# Nanobody mutations against a Rho-binding antiterminator

The target is the Rho-binding antiterminator of Saccharospirillum sp.

Target sequence: MAAYQILDCDLHDYLEIACMHRYDLLVELLSGEQFNARALTTYTAKGKGEYLVLEADAGQQEVRIDRLLAITPLNPKACFGRVTFKP

Starting nanobody, numbered sequentially along the chain: QVQLQESGGGLVQAGGSLRLSCAASERLEDFGIMGWFRQAPGREREFLAQITVHVGLTYYAESVKDRTTISRDNAKNTVYLEMNNLNADDTGIYFCAARDLGSDGSRAEFDYWGQGTQVTVSS

A model of the two together, with the target as the first chain:
């Protein structure tokens, strides 16, 4: 199991903002995968790390936040643009 | 190794209800999402419902959402499916599925599957 990395506090704030506003995001993963999804909430799985819960056309998805490369709100008046997450 | 065991199937009258259980060999908290599928004879496996085990958010297939409820009991390592107002088209094998919490979940794919339980709806 890969080690979980603690997310920088500023970057975590962007996830909270995205969830509060239910932003539609372009989600980029460290694997190179990209997809569109709406931010729903985050949670911490004890001993496993923190996860972002998303809603896409095919249903809900969960991404461990240390696997995120970047998020980009697609909403025209979003509070922030593309934000990168460093390992 | 992860095992999922469905129970609660059998013969049900049209208009009746089913309540299925899925017992997991691991803590539910070791998974991210659990769900239910079904497969009628000669048809492809059909998604019914899923639940995020940590936060309890549910998602249902449109064709069944008005009569279906998914729930979980983390203390019992069990996920449930209730479906009301059954008809002949609900006959099939019902499968429990789970997604590994460690997946980079951009897909609806599930990592673990139960063997299924037969539900037969009679008139």
């Amino acid at each position: 199991m890969a080690a979980y990395q603690i997310l920088d506090c500023d970057l975590h704030d962007y996830l909270e903002i995205a969830c509060m506003h239910r932003y539609d995001l372009l989600v980029e993963l460290l694997s190179g995968e990209q997809f569109n999804a709406r931010a729903l909430t985050t949670y911490t799985a004890k001993g496993k790390g923190e996860y972002l819960v998303l809603e896409a056309d095919a249903g809900q998805q969960e991404v461990r936040i240390d696997r995120l490369l970047a998020i980009t709100p697609l909403n025209p008046k979003a509070c922030f643009g593309r934000v990168t997450f460093k390992p | 190794q992860v095992q999922l065991q469905e129970s609660g199937g059998g013969l049900v009258q049209a208009g009746g209800s089913l309540r299925l259980s899925c017992a997991a060999s691991e803590r539910l908290e070791d998974f991210g999402i659990m769900g239910w599928f079904r497969q009628a004879p000669g048809r492809e496996r059909e998604f019914l419902a899923q639940i995020t085990v940590h936060v309890g958010l549910t998602y249902y297939a449109e064709s069944v959402k008005d009569r279906t409820t998914i729930s979980r009991d983390n203390a019992k390592n069990t996920v449930y499916l209730e479906m009301n107002n059954l008809n002949a088209d609900d006959t099939g094998i019902y499968f429990c599925a789970a997604r590994d919490l460690g997946s980079d979940g951009s897909r609806a794919e599930f990592d673990y599957w139960g063997q299924g339980t037969q539900v037969t709806v009679s008139s």

All structures and binding outcomes here are computed predictions, not measurements.

## Step 1: G32D+G105T

The binder's G32 (CDR1) grazes target Y43 and E62, and G105 (CDR3) grazes target Q61, E62 and V63. Compared with the starting design, does G32D+G105T improve predicted binding?

Result: No, it declines sharply, and the model cannot place the binder reliably. Either site may lack room for a side chain or need glycine's flexibility. The starting design remains the incumbent, the best so far.

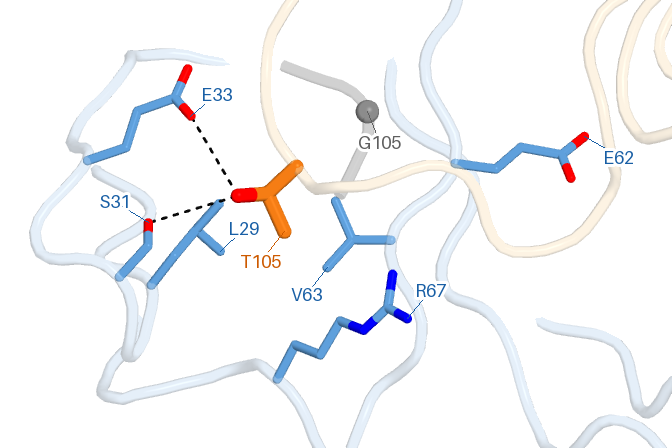
G105T near target E33, E62 and V63, with the old residue gray, the new orange and the target's residues blue. Here and below, any dashes link polar atoms that lie close in one sampled model; a bond that most other predictions lack is treated as absent in the text.

## Step 2: S103H

In CDR3, S103 only brushes target E62. Is S103H predicted to let the binder engage the target more strongly?

Result: No, about as strongly. Histidine finds no lasting contact, suggesting that this side chain contributes little. The incumbent stays.

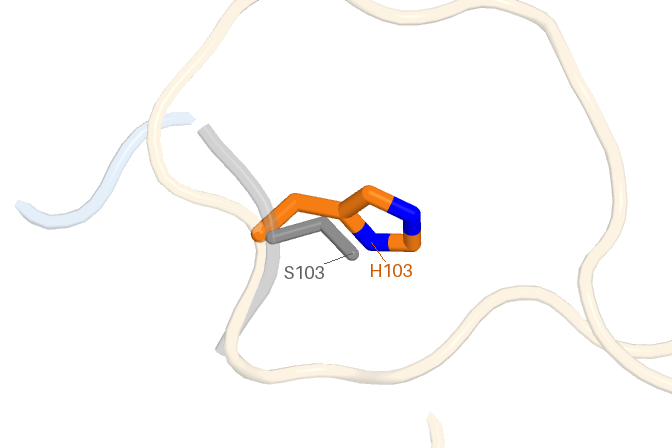
S103H, with no target residue close enough to be drawn.

## Step 3: S103G

How is predicted binding affected by S103G, which removes that same serine's side chain from the vicinity of target E62?

Result: It isn't, really. Glycine just skims target E62 and R67, so the serine's hydroxyl seems dispensable. The mutation is not kept.

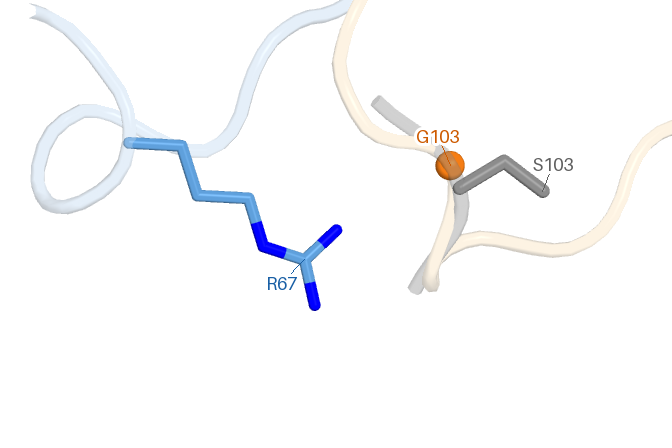
S103G beside target R67.

## Step 4: D30W

D30 in CDR1 forms a salt bridge with target K48. Does the D30W version have better predicted binding than the incumbent?

Result: No, it is on a par and is not kept. Tryptophan loses the bridge and makes no stable contact. The charge pair probably adds little, as is common where water competes for both charges.

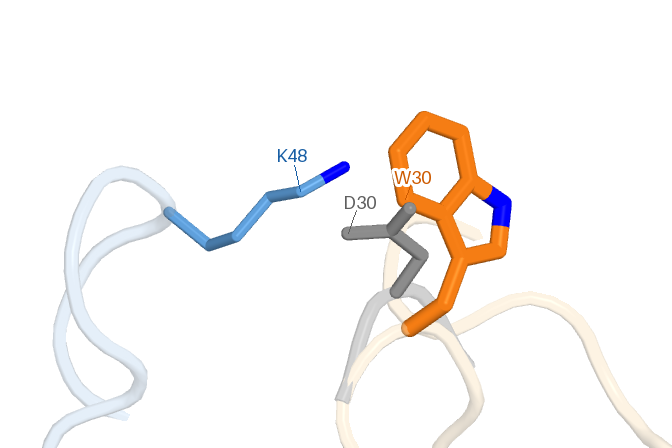
D30W near target K48.

## Step 5: V55F

V55 in CDR2 rests against target Y43. Will V55F give stronger engagement in the model?

Result: No, far weaker, with no dependable docking, so valine stays. Both residues are hydrophobic, which points to size or shape: a phenyl ring may not fit where the compact valine does.

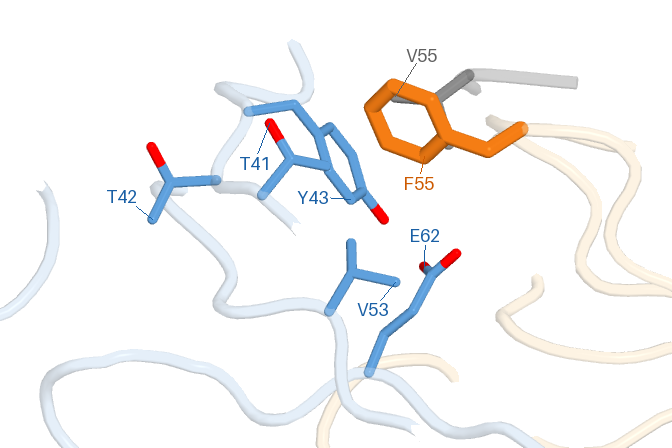
V55F among target T41, Y43 and V53.

## Step 6: L101K

L101 in CDR3 lies against target K48 and Y51. What effect does L101K have on predicted binding?

Result: A strongly negative one, leaving the binder's position uncertain. Leucine likely suits the tyrosine ring and the hydrocarbon stem of K48, whereas lysine brings a like charge. Leucine stays.

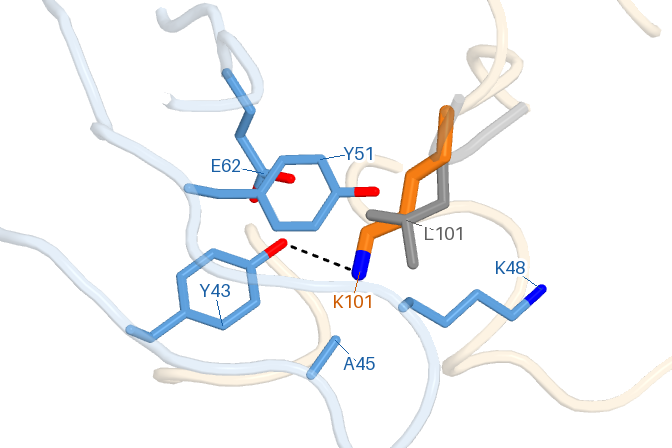
L101K next to target K48 and Y51.

## Step 7: Y59R

Y59 in CDR2 hydrogen-bonds to the backbone of target D57 and leans on target G59 and Q60. Does Y59R improve on the incumbent's predicted binding?

Result: No, the two are level, and tyrosine stays. Arginine keeps the D57 bond and G59 contact, loses Q60 and adds a salt bridge to target E55. Gain and loss may cancel.

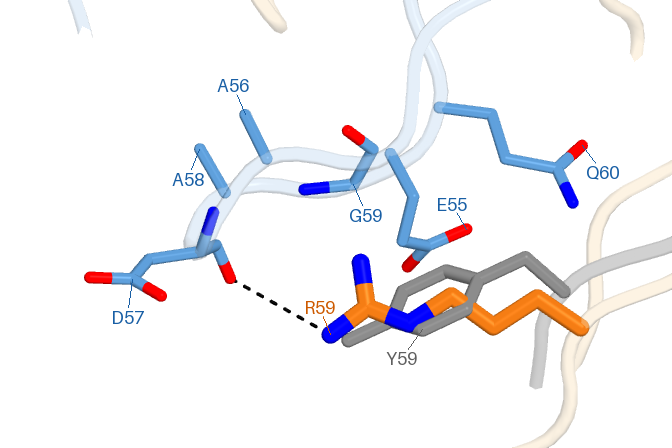
Y59R near target E55, D57 and G59.

## Step 8: G32H+G105H

The binder's G32 lightly touches target Y43 and E62, as G105 does target Q61, E62 and V63. Is G32H+G105H expected to strengthen engagement?

Result: No, it weakens it greatly and is dropped, with no trustworthy complex emerging. As in step 1, at least one glycine appears to need its small size or flexibility, though paired mutations cannot show which.

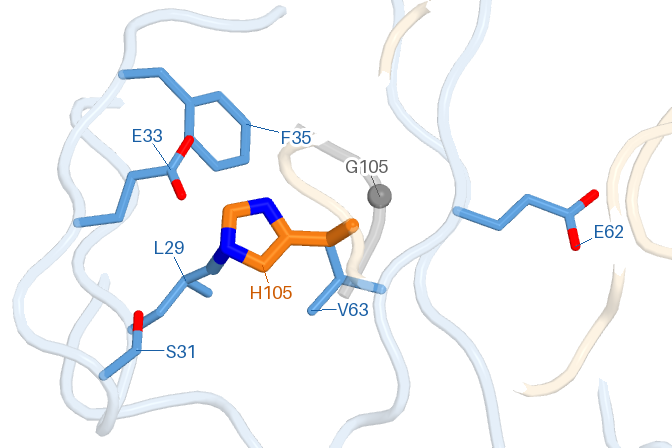
G105H near target E33, F35 and E62.

## Step 9: L101P+D104E

In CDR3, L101 contacts target K48 and Y51, while D104 lies against target R67 in a salt bridge. How does L101P+D104E affect predicted binding?

Result: Negatively, and the binder has no clear placement. Proline may bend the loop and shrink the hydrophobic contact, but the longer glutamate could also be responsible. Neither is kept.

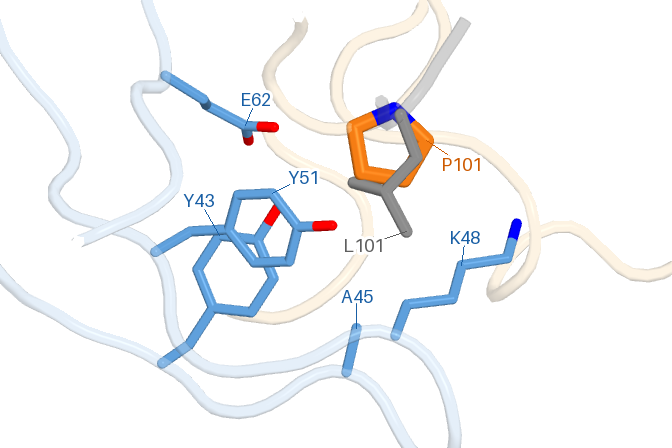
L101P near target K48 and Y51.

## Step 10: L57N

L57 in CDR2 sits against target L40. Compared with the incumbent, is the L57N version predicted to bind better?

Result: No, much worse, and the model settles on no reliable arrangement. Asparagine is near leucine in size but polar, so this patch probably needs a hydrophobic partner. The incumbent stands.

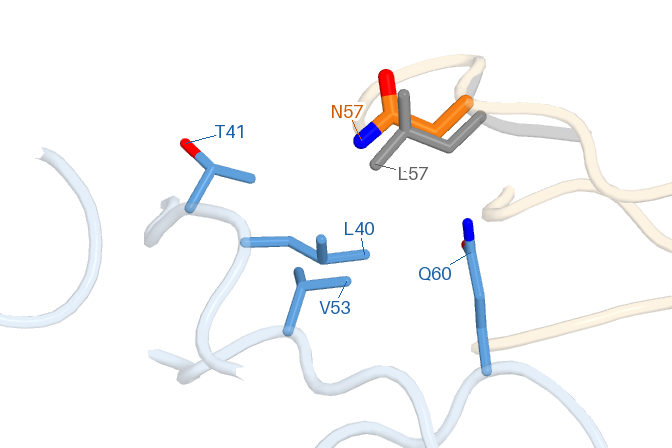
L57N facing target L40 and V53.

## Step 11: L57F

Does L57F, replacing the same leucine beside target L40, let the binder engage more strongly in the model?

Result: Yes, far more strongly. Phenylalanine keeps L40 and also reaches target V53 and Q60, while the binder's Q50 gains a hydrogen bond to Q60. The broad ring likely covers nonpolar surface that leucine leaves open. This design becomes the incumbent.

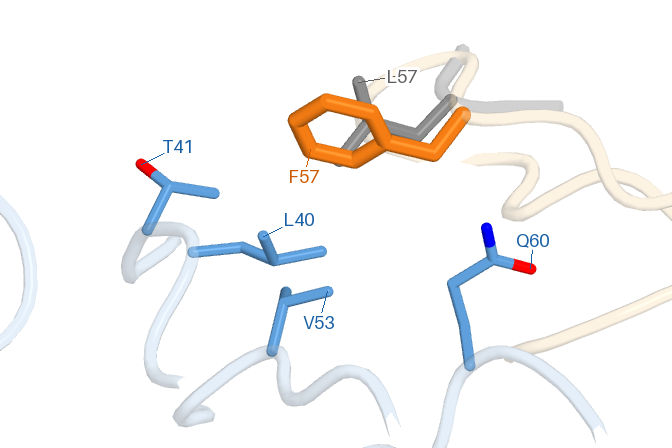
L57F with target L40, V53 and Q60.

## Step 12: T58P

T58 in CDR2 hydrogen-bonds through its backbone to target Q60. What does T58P do to predicted binding?

Result: It lowers it, so threonine stays. The backbone bond survives. The binder's F57 stops resting on Q60 but gains a backbone bond to it and contact with target T41, and Y59 meets Q60. These contacts do not clearly explain the decline; proline may strain the backbone.

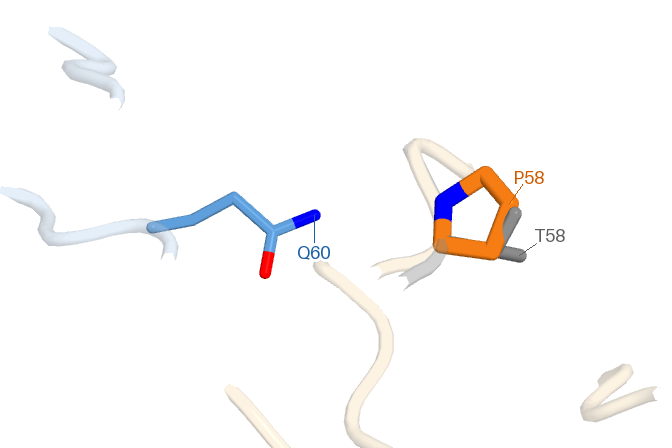
T58P beside target Q60.

## Step 13: Y59G

The incumbent's Y59 bonds to the backbone of target D57 and covers target A58 and G59. Does Y59G improve predicted binding?

Result: No, it falls steeply, and the docking becomes unreliable. Since arginine is tolerated here, the likely need is a side chain large enough to cover this target loop. Tyrosine stays.

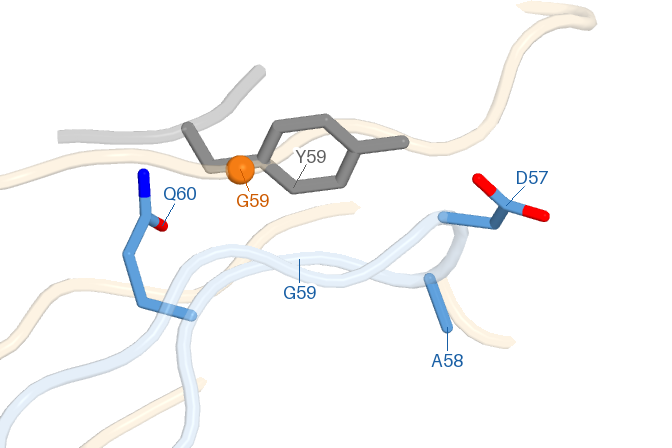
Y59G opposite target D57, A58 and G59.

## Step 14: D30E+S103R

The incumbent's D30 makes only slight contact with target K48, and S103 with target E62 and R67. Will D30E+S103R strengthen predicted engagement?

Result: No, it is about as strong, and the pair is not kept. E30 forms a salt bridge with K48, R103 stays marginal, and the binder's D104 comes to rest on R67. Both mutated positions again look peripheral.

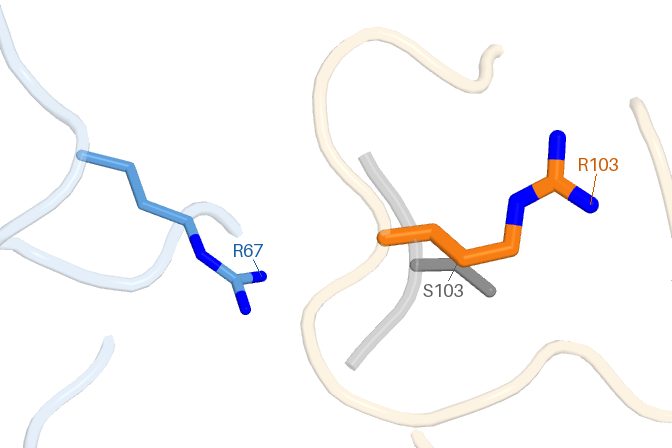
S103R near target R67.

## Step 15: I33L+R107P

I33 in CDR1 nestles against target Q60 and E62, and R107 in CDR3 grazes target Q61. How does predicted binding respond to I33L+R107P?

Result: Very negatively, and both are discarded. P107 meets target A58, G59 and Q61, but L33 loses E62. The binder's F57 shifts from Q60 to T41, and two of its neighbours at the interface lose hydrogen bonds, Q50 to target Q60 and L101 to target Y51. Either mutation may disturb the wider fit.

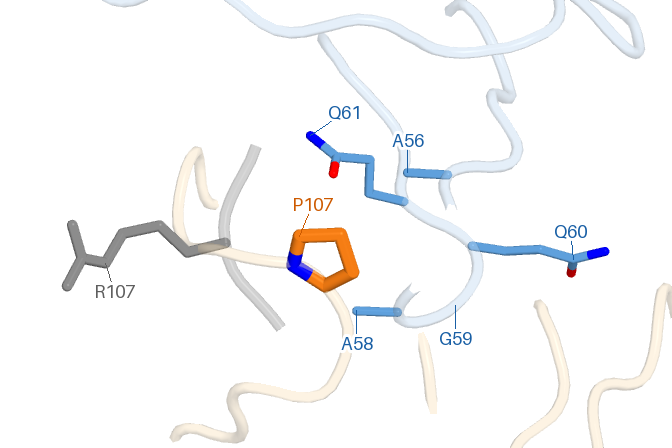
R107P near target A58, G59 and Q61, with the old binder laid onto the new pose.

## Step 16: L101F+D104N

The incumbent's L101 touches target K48 and Y51, also bonding to Y51 through its backbone. D104 now sits near the like-charged target E33. Does L101F+D104N have better predicted binding?

Result: No, far worse, with no credible placement, so the incumbent holds. Asparagine should ease the repulsion, making the bulkier F101 a plausible cause, though this step cannot separate them.

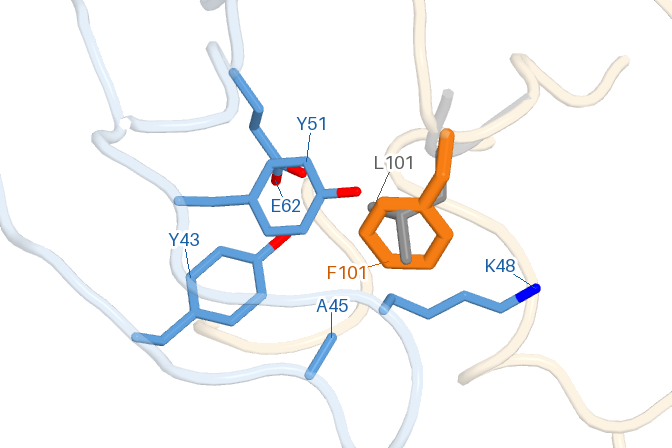
L101F among target Y43, K48 and Y51.

## Step 17: F57S

The binder's F57 spans target L40, V53 and Q60. Is F57S expected to engage the target more strongly?

Result: No, much less strongly. Serine merely skims Q60. The binder's Y59 moves from target A58 to Q60, and Q50 bonds to Q60's backbone instead. A small polar residue presumably leaves the hydrophobic patch bare. Phenylalanine stays.

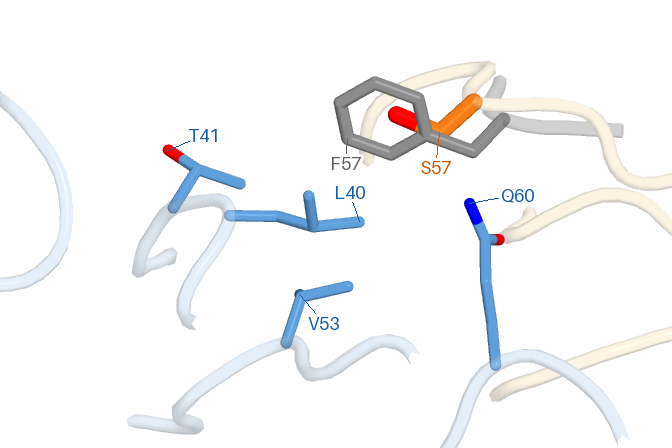
F57S facing target L40, V53 and Q60.

## Step 18: Y59F+D104S

The binder's Y59 bonds to target D57's backbone and covers A58 and G59, while D104 lies close to the acidic target E33. How is predicted binding affected by Y59F+D104S?

Result: Positively, making this the incumbent. F59 gives up the hydrogen bond but still covers A58 and G59, and the uncharged S104 lightly touches target L29 and E62. Keeping the ring while relieving repulsion may explain the gain, but neither mutation is tested alone.

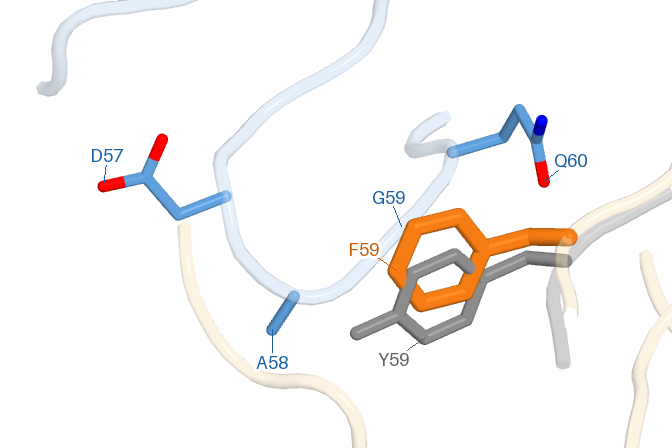
Y59F against target D57, A58 and G59.

## Step 19: F57P

In this incumbent, F57 rests on target L40, T41 and Q60. Does F57P improve predicted binding?

Result: No, it drops sharply, and phenylalanine stays. Proline hardly reaches L40 and Q60. Around target Q60, the binder's Q50 loses its hydrogen bond, T52 trades close packing for one, and F59 gains contact. Proline is probably too short and rigid to replace the aromatic ring.

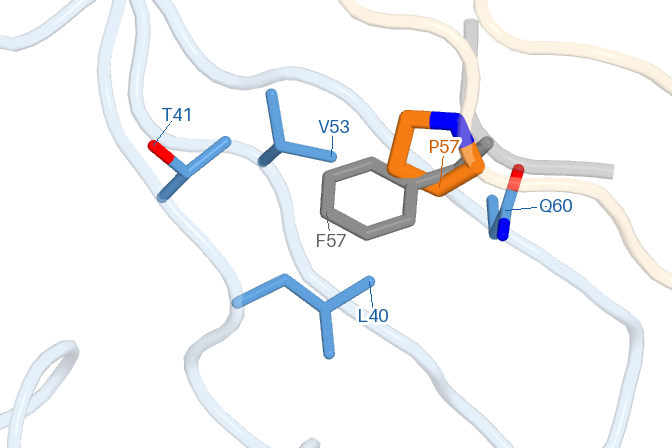
F57P near target L40, T41 and Q60.

## The final design: L57F+Y59F+D104S

The best design comes from step 18. It is predicted to bind far better than the start, with moderate confidence in the modelled interface.

Final sequence: QVQLQESGGGLVQAGGSLRLSCAASERLEDFGIMGWFRQAPGREREFLAQITVHVGFTFYAESVKDRTTISRDNAKNTVYLEMNNLNADDTGIYFCAARDLGSSGSRAEFDYWGQGTQVTVSS

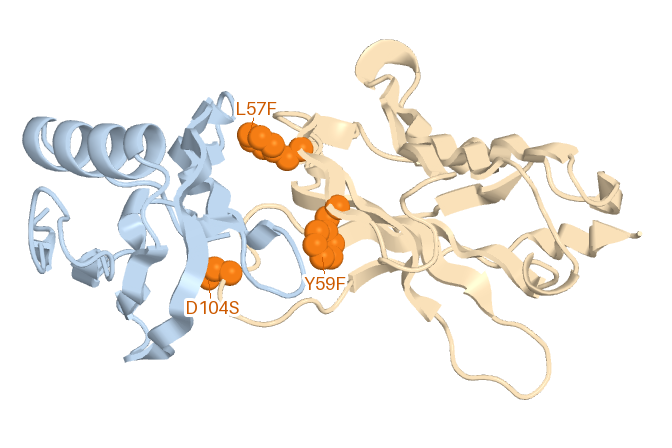
The final complex, target pale blue and binder pale orange, with side chains that differ from the start as orange spheres.

## What does this target want from a binder?

The predictions favor an interface led by CDR2. The clearest preference is a large hydrophobic ring at binder position 57, over target L40, T41 and Q60; asparagine, serine and proline all fare far worse. Position 59 wants a substantial side chain over target A58 and G59, apparently without needing tyrosine's hydroxyl. Position 55 prefers compact valine to phenylalanine beside target Y43.

Target Q60 is the hub, hydrogen-bonded by the binder's Q50 and T58 backbone and flanked by I33 and T52. The binder's H54 meets target Y43 and A45, and S106 meets target E33 and F35, though neither is varied.

In CDR3, the predictions favor leucine at 101 against target K48 and Y51. A small neutral residue at 104 may help near target E33, but the evidence comes only from a paired mutation.

The models argue against lysine at 101, proline at 58, the I33L+R107P pair and enlarging G32 and G105 together. Positions 30 and 103 tolerate the changes tried, and new salt bridges at 30 and 59 bring no predicted gain. Close hydrophobic fit seems to matter more here than added charge pairs.